# Side-chain choices in a nanobody against GrpB

The target was glutamate-rich protein GrpB, from Bacilli: MTRKITVVPPQKSWAKQYEQEKIRLKEIFTRQIIDIHHIGSTAIKNCQSKPVIDILLVVKEIQSVDMHNQEMQKNGYECLGENGISGRRFFSKGGDNRSHHLHVFQEGNPEIHRHLLFRNFMNSHLEEAIAYSQLKVELANKFAYDAESYSVGKDEFIKNIDQKAQKWYDKIR

The starting binder was a nanobody (VHH): QLQLVESGGGLVQAGGSMRLSCAASRNIINYGMGWHRQAPGKQRELVAKILYDSPRYADSVKGRFTISRDNTKNTVYLQMNSLKVEDTAVYYCAAITVYTFELYWGQGTQVTVSS

This is the structural model for those sequences.
């Protein structure tokens, strides 16, 4: 499947789209939810991104998420299991017109901290957010129809940011 | 509201050992936990912290102090070995939420190391 990678300026509607989907997700997962967050590039000010809302959902027990797969499918989600990250449940909404990614983790999973730290660091560091935005624009122009190369092109920058964010966290803690 | 209560402080001779405990009023799995200390006339400084299973230490205590956590008991520990007079301080337990980075402090426990 060959989709064009489109990176767009920040949209005010992304926060609203997150809030609307949060309501739907709370109805599906009900008492399993410990916490839920808007993450990824659409949660970062001054950062261009693909217009896909990334949502982090924290649950008590990750195995309980699988009991909701049919209801997720009724709500337009494709259930992708771990999708490369052990202990995750990953859902994608919208098919070829992706609108949302849902990342579900059990409380205590270190991926929760990594995602939230990345968002918070980038929202506190304008120059890093602009640099990330510019990198993604460059990668989208270079690899418009090559999602793998686009994703790989971001990896070094993201690793560097995670290291900087950890140092920043250690200072403000 | 998370509450933190330290225990295990007191008087110890230089070269000795002591273990501090910090009991939390609720589950600590979603918190980074740590110990800070404040000597008389000095600013509070980090001693050790642990996020999930990853500990970090101030240089002045590496190799002598060990932080650990028991999530089933909602308790974090600081094992202090080879104590020095300069380790004398009030030791504070701290917790920071993973979700909001909100910081909570205990009331402190005195550690006095005599020569």
């Amino acid at each position: 499947m060959t989709r064009k990678i489109t990176v767009v300026p920040p949209q005010k509607s992304w926060a609203k789209q997150y809030e609307q989907e949060k309501i739907r997700l709370k109805e599906i997962f009900t008492r399993q939810i410990i916490d839920i967050h808007h993450i990824g590039s659409t949660a970062i000010k001054n950062c261009q991104s693909k217009p896909v809302i990334d949502i982090l959902l924290v649950v008590k027990e990750i195995q309980s998420v699988d009991m909701h797969n049919q209801e997720m499918q009724k709500n337009g989600y494709e259930c992708l299991g771990e999708n490369g990250i052990s202990g995750r449940r990953f859902f994608s909404k919208g098919g070829d017109n992706r609108s949302h990614h849902l990342h579900v983790f059990q409380e205590g999973n270190p991926e929760i901290h990594r995602h939230l730290l990345f968002r918070n660091f980038m929202n506190s560091h304008l120059e890093e957010a602009i640099a990330y935005s510019q990198l993604k624009v460059e990668l989208a122009n270079k690899f418009a129809y090559d999602a793998e190369s686009y994703s790989v092109g971001k990896d070094e920058f993201i690793k560097n940011i995670d290291q900087k964010a950890q140092k920043w966290y250690d200072k403000i803690r | 509201q998370l509450q933190l209560v330290e225990s295990g402080g007191g008087l110890v001779q230089a070269g000795g050992s002591m273990r501090l405990s910090c009991a939390a009023s609720r589950n600590i799995i979603n918190y980074g936990m740590g110990w800070h200390r404040q000597a008389p006339g000095k600013q509070r400084e980090l001693v050790a912290k642990i996020l999930y299973d990853s500990p970090r230490y101030a240089d002045s205590v590496k190799g002598r102090f060990t932080i650990s956590r028991d999530n089933t008991k909602n308790t974090v520990y600081l094992q202090m070995n080879s104590l020095k007079v300069e380790d004398t301080a009030v030791y504070y337990c701290a917790a920071i939420t993973v979700y909001t980075f909100e910081l909570y402090w205990g009331q402190g426990t005195q550690v006095t190391v005599s020569s």

The site on GrpB combined helical residues, including His113, Tyr169 and Asp170, with a strand patch around Ile34 and Val58 and loop residues such as Glu107 and Arg173. Numbering runs sequentially along each chain and follows no antibody scheme. All structures and effects on binding were computed, not measured. Each mutant was ranked against the reference, meaning the best design up to that point.

## 1. R56T

Binder Arg56, in CDR2, only grazed target Gln166 and Asp170. With threonine there, the model judged binding far less likely. No reliable pose emerged, so a lost attraction to Asp170 was only a possible explanation.

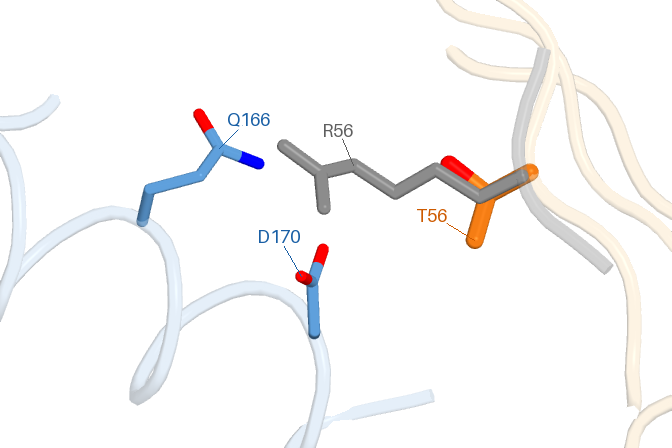
R56T beside target Gln166 and Asp170, with the old side chain gray, the new one orange and target residues blue. These views use one predicted model apiece and draw its polar contacts as dashes; the discussion ignores those that don't recur across predictions.

## 2. Y99F

In CDR3, binder Tyr99 lay against target Asp35, His37, Val58 and Ile112. The phenylalanine mutant was far more likely to bind, by the model, and became the reference. Its ring exchanged contact with His37 for Ile34. Removing the hydroxyl probably suited this partly hydrophobic patch, since burying a polar group costs energy.

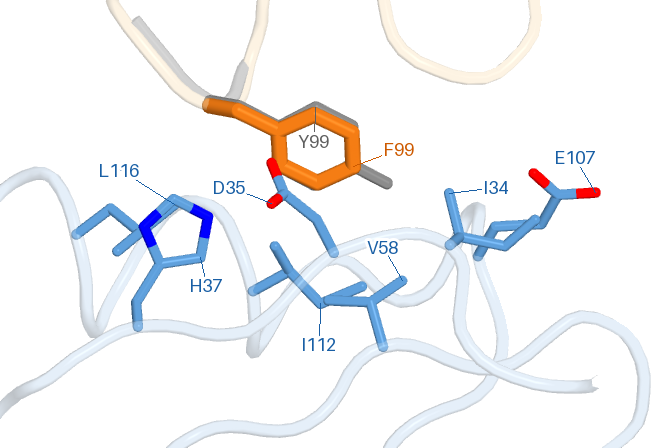
Y99F among target Ile34, Asp35, His37, Val58 and Ile112.

## 3. F101Y

Binder Phe101, in CDR3, touched target His113, Leu117, Asn120 and Tyr169, and its backbone hydrogen-bonded to Arg173. Tyrosine left the predicted likelihood of binding about the same and was not kept. It hydrogen-bonded to Asn120 but lost His113, Leu117 and the backbone bond, so gains and losses may have cancelled.

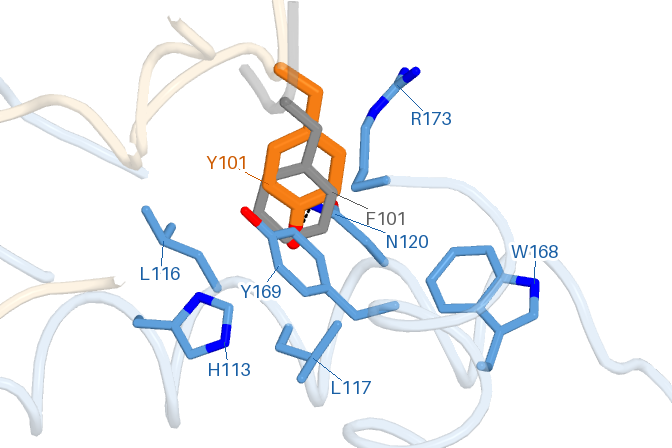
F101Y near target His113, Leu117, Asn120, Tyr169 and Arg173.

## 4. N30Y

Binder Asn30, in CDR1, hydrogen-bonded to target Glu107. Tyrosine made binding much less likely in the model. The complex could not be placed with confidence, although a bulky ring would plausibly fit poorly in place of a short amide.

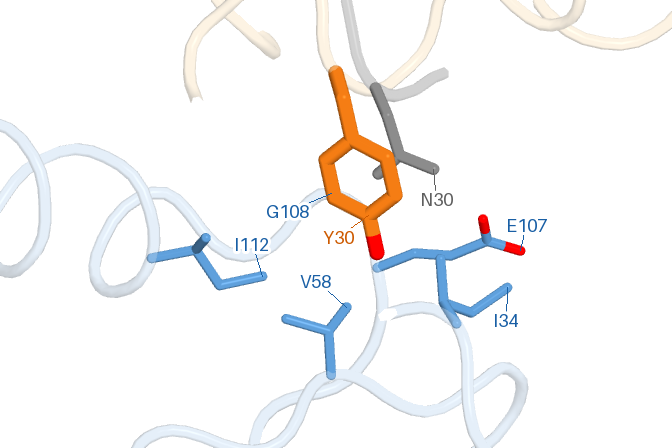
N30Y near target Glu107 and Gly108.

## 5. L51E

Binder Leu51, in CDR2, rested against target His113. By the model, the glutamate mutant was far less likely to bind. Glu51 left His113, forming a hydrogen bond to target Tyr169 and a salt bridge to Arg173, but also approached the negative Asp170. Repulsion and lost nonpolar contact may have outweighed the new bonds.

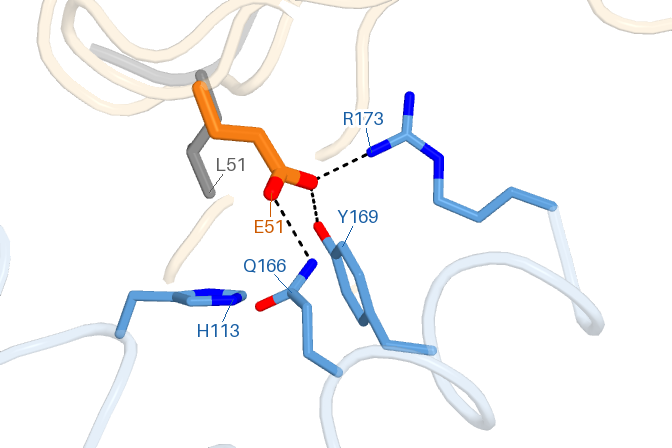
L51E with target His113, Tyr169 and Arg173.

## 6. F99W

Binder Phe99 sat against target Ile34, Asp35, Val58 and Ile112. Tryptophan sharply lowered the computed likelihood of binding. The larger ring reached His37 and Leu116 but lost Ile112, and binder Tyr52 lost its hydrogen bond to the backbone of target Asn109. Despite a new backbone bond from Trp99 to target Asn120, the bulk seemed to disturb the fit.

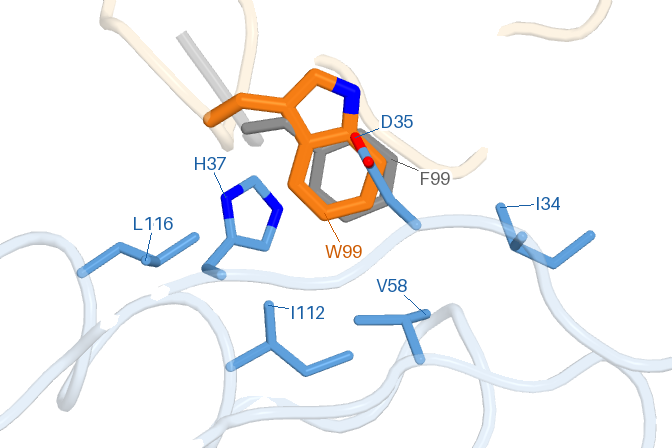
F99W among target Ile34, His37, Ile112 and Leu116.

## 7. I96V

Binder Ile96, in CDR3, contacted target Tyr169 and Arg173. With valine, the design was more likely to bind, by the model, and this mutant, which also carried Y99F, became the reference. Val96 touched only Arg173. Trimming one carbon may have eased crowding near Tyr169.

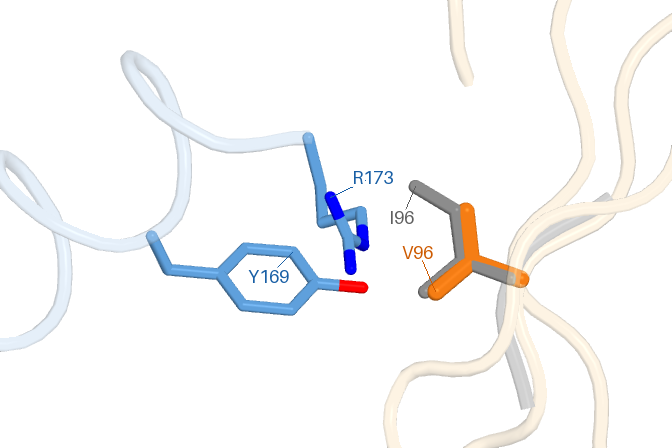
I96V beside target Tyr169 and Arg173.

## 8. V96F

Binder Val96 had target Arg173 as its sole partner. The model rated the phenylalanine mutant much less likely to bind. The ring added target Tyr169 and Ile172, but binder Asn30 lost its bond to target Glu107, and binder Phe101 left target His113. Extra bulk here probably shifted the wider interface.

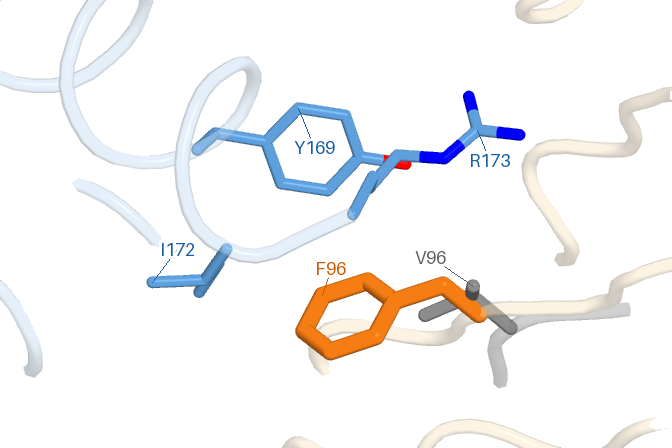
V96F beside target Tyr169, Ile172 and Arg173.

## 9. Y52S

Binder Tyr52, in CDR2, covered target Gly108, Asn109, Pro110 and His113 and hydrogen-bonded to the Asn109 backbone. Serine made predicted binding less likely. It offered only a hydrogen bond to the Gly108 backbone, which apparently could not replace the broad surface of a ring.

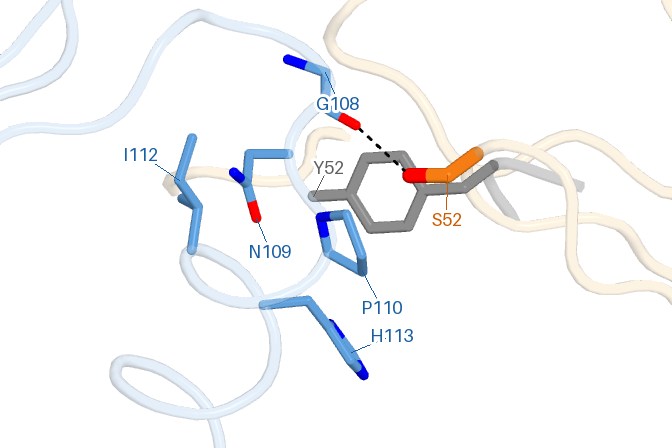
Y52S with target Gly108, Asn109, Pro110 and His113.

## 10. F99Y

This mutation restored the starting tyrosine, now alongside Val96, where binder Phe99 touched target Ile34, Asp35, Val58 and Ile112. The mutant was less likely to bind, according to the model. Tyr99 kept those partners and added His37, again suggesting that the hydroxyl cost more than it returned.

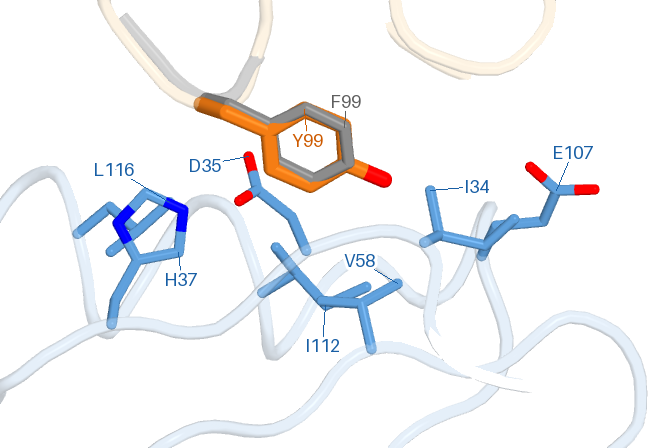
F99Y among target Ile34, Asp35, His37, Val58 and Ile112.

## 11. N30Q

Glutamine lengthened the side chain with which binder Asn30 hydrogen-bonded to target Glu107. The modelled likelihood of binding fell. Gln30 still touched Glu107 but made no hydrogen bond, so the amide's reach probably mattered as well as its chemistry.

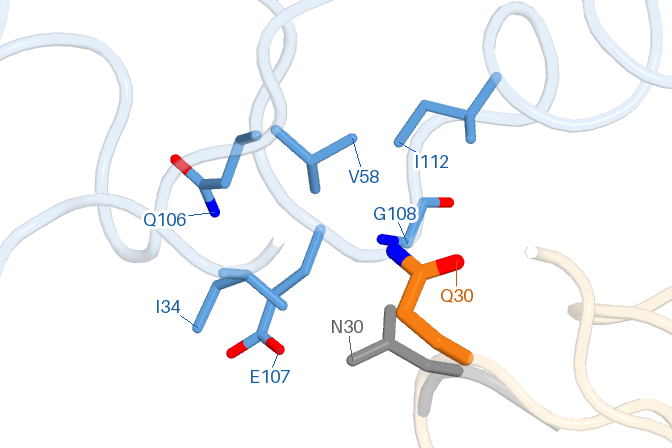
N30Q near target Gln106, Glu107 and Gly108.

## 12. F99W

Tryptophan again replaced binder Phe99 against target Ile34, Asp35, Val58 and Ile112, this time in the Val96 reference. Binding became less likely, by the model. Trp99 retained those contacts and added His37, while binder Val98 lost target His113. In both backgrounds, accommodating the larger ring appeared to cost contacts elsewhere.

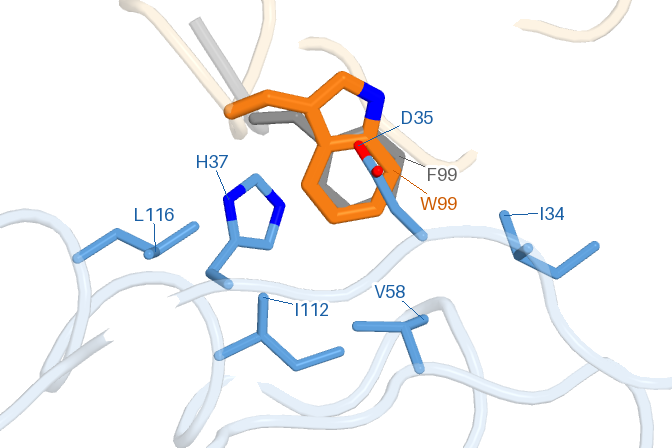
F99W with target Ile34, Asp35, His37, Val58 and Ile112.

## 13. I29V

Binder Ile29, in CDR1, leaned on target Glu107 and Gly108. The model found the valine mutant about as likely to bind, and the reference kept isoleucine. Val29 touched only Glu107, suggesting that the Gly108 contact contributed little.

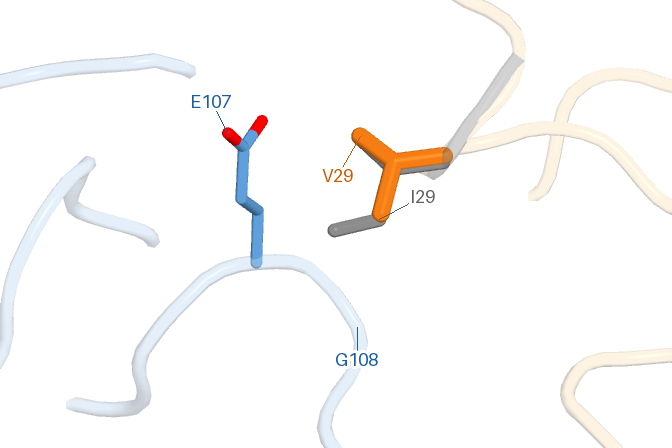
I29V beside target Glu107 and Gly108.

## 14. N30Y

With Val96 now present, tyrosine again replaced binder Asn30, the hydrogen-bond partner of target Glu107. This mutant was predicted to be far less likely to bind. As before, there was no trustworthy pose whose contacts could explain the result.

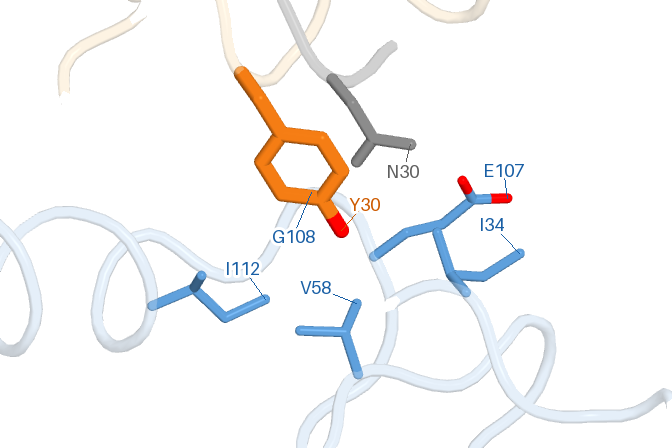
N30Y with target Glu107, Gly108 and Ile112.

## 15. I29T

Threonine introduced a hydroxyl where binder Ile29 met target Glu107 and Gly108. The computed likelihood of binding dropped steeply. Thr29 scarcely reached Glu107, binder Tyr52 lost its bond to target Asn109, and both Tyr52 and binder Val98 left target His113. Because the similarly sized valine had been tolerated, polarity was the likelier cause.

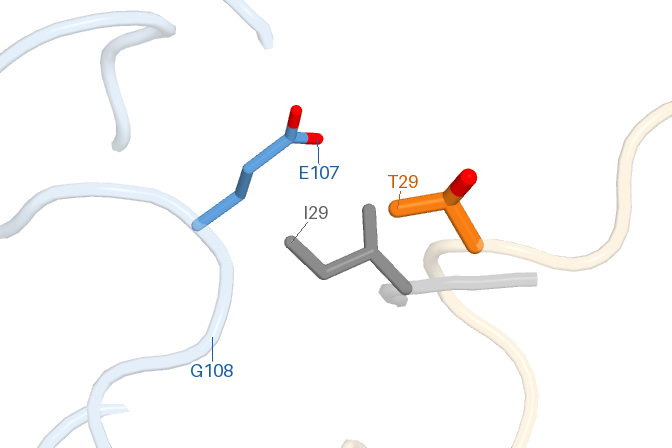
I29T beside target Glu107 and Gly108.

## 16. V98Y

Binder Val98, in CDR3, lay against target His113. With tyrosine, binding was far less likely in the model. Tyr98 still touched His113, but binder Leu51 switched from that residue to target Tyr169. The ring may have crowded out its neighbour.

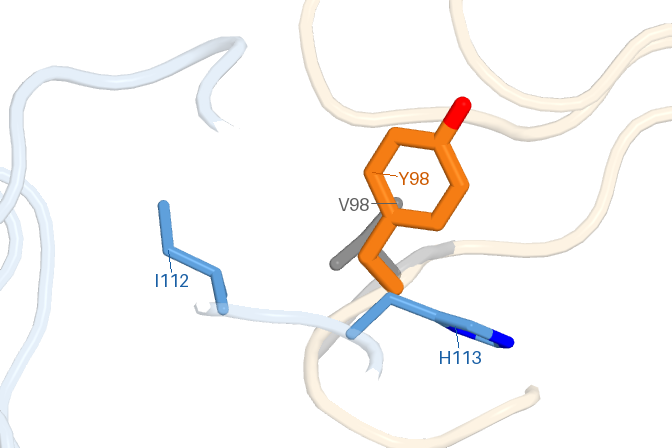
V98Y near target Ile112 and His113.

## 17. L51F

Phenylalanine put an aromatic ring where binder Leu51 met target His113. By the model, this mutant was much less likely to bind. Phe51 held the contact, but binder Tyr52 and Val98 both lost theirs with His113. Since glutamate had also fared poorly, this position seemed to need both modest size and nonpolar character.

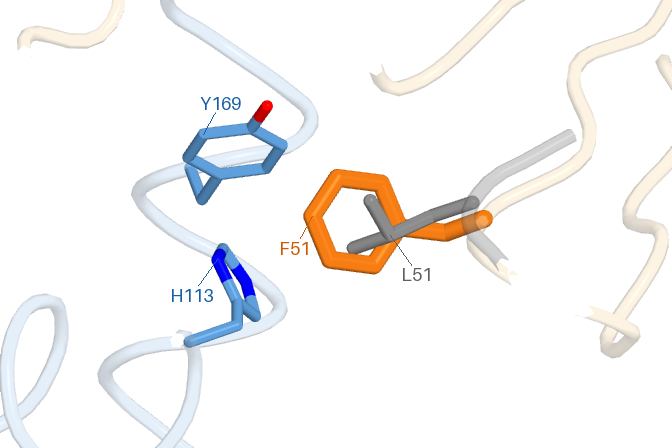
L51F near target His113 and Tyr169.

## The best design and what GrpB wants

The top-ranked design carried I96V+Y99F: QLQLVESGGGLVQAGGSMRLSCAASRNIINYGMGWHRQAPGKQRELVAKILYDSPRYADSVKGRFTISRDNTKNTVYLQMNSLKVEDTAVYYCAAVTVFTFELYWGQGTQVTVSS

It was far more likely to bind than the start, by the model, and its interface was predicted with confidence.

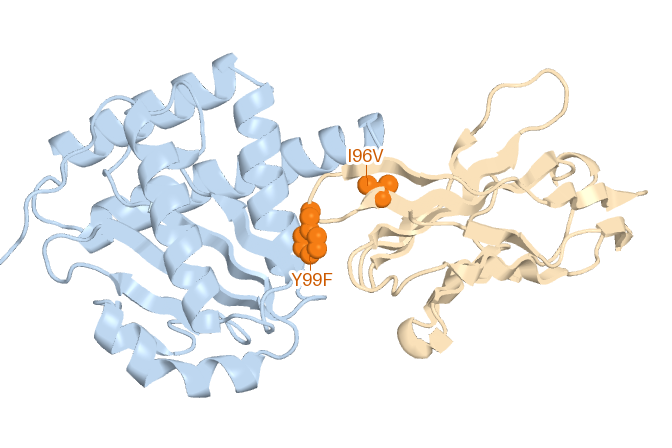
The final complex, with GrpB pale blue, the nanobody pale orange and the I96V+Y99F side chains as orange spheres.

In the binder's CDR3, the predictions favored Phe99 over tyrosine or tryptophan for the patch around target Ile34, Val58 and Ile112, and a small Val96 beside target Arg173. Target His113 was shared by binder Leu51, Tyr52, Val98 and Phe101. That cluster did best with aliphatic side chains at 51 and 98 and a ring at 52, while phenylalanine and tyrosine served about equally at 101.

Around this core, the predictions favored a nonpolar isoleucine or valine at binder position 29 and the short amide of Asn30 for target Glu107. Binder Lys49 and Arg56 both formed salt bridges with target Asp170 in the final model, which suggested keeping positive charge there, although only Arg56 was varied.

The changes to avoid, by these predictions, were extra bulk at binder positions 30, 51, 96, 98 and 99, a hydroxyl at 29 or 99, negative charge at 51, and small polar replacements at 52 or 56. Added contacts alone were a poor guide, because a side chain that reached more of GrpB often displaced the contacts of its neighbours.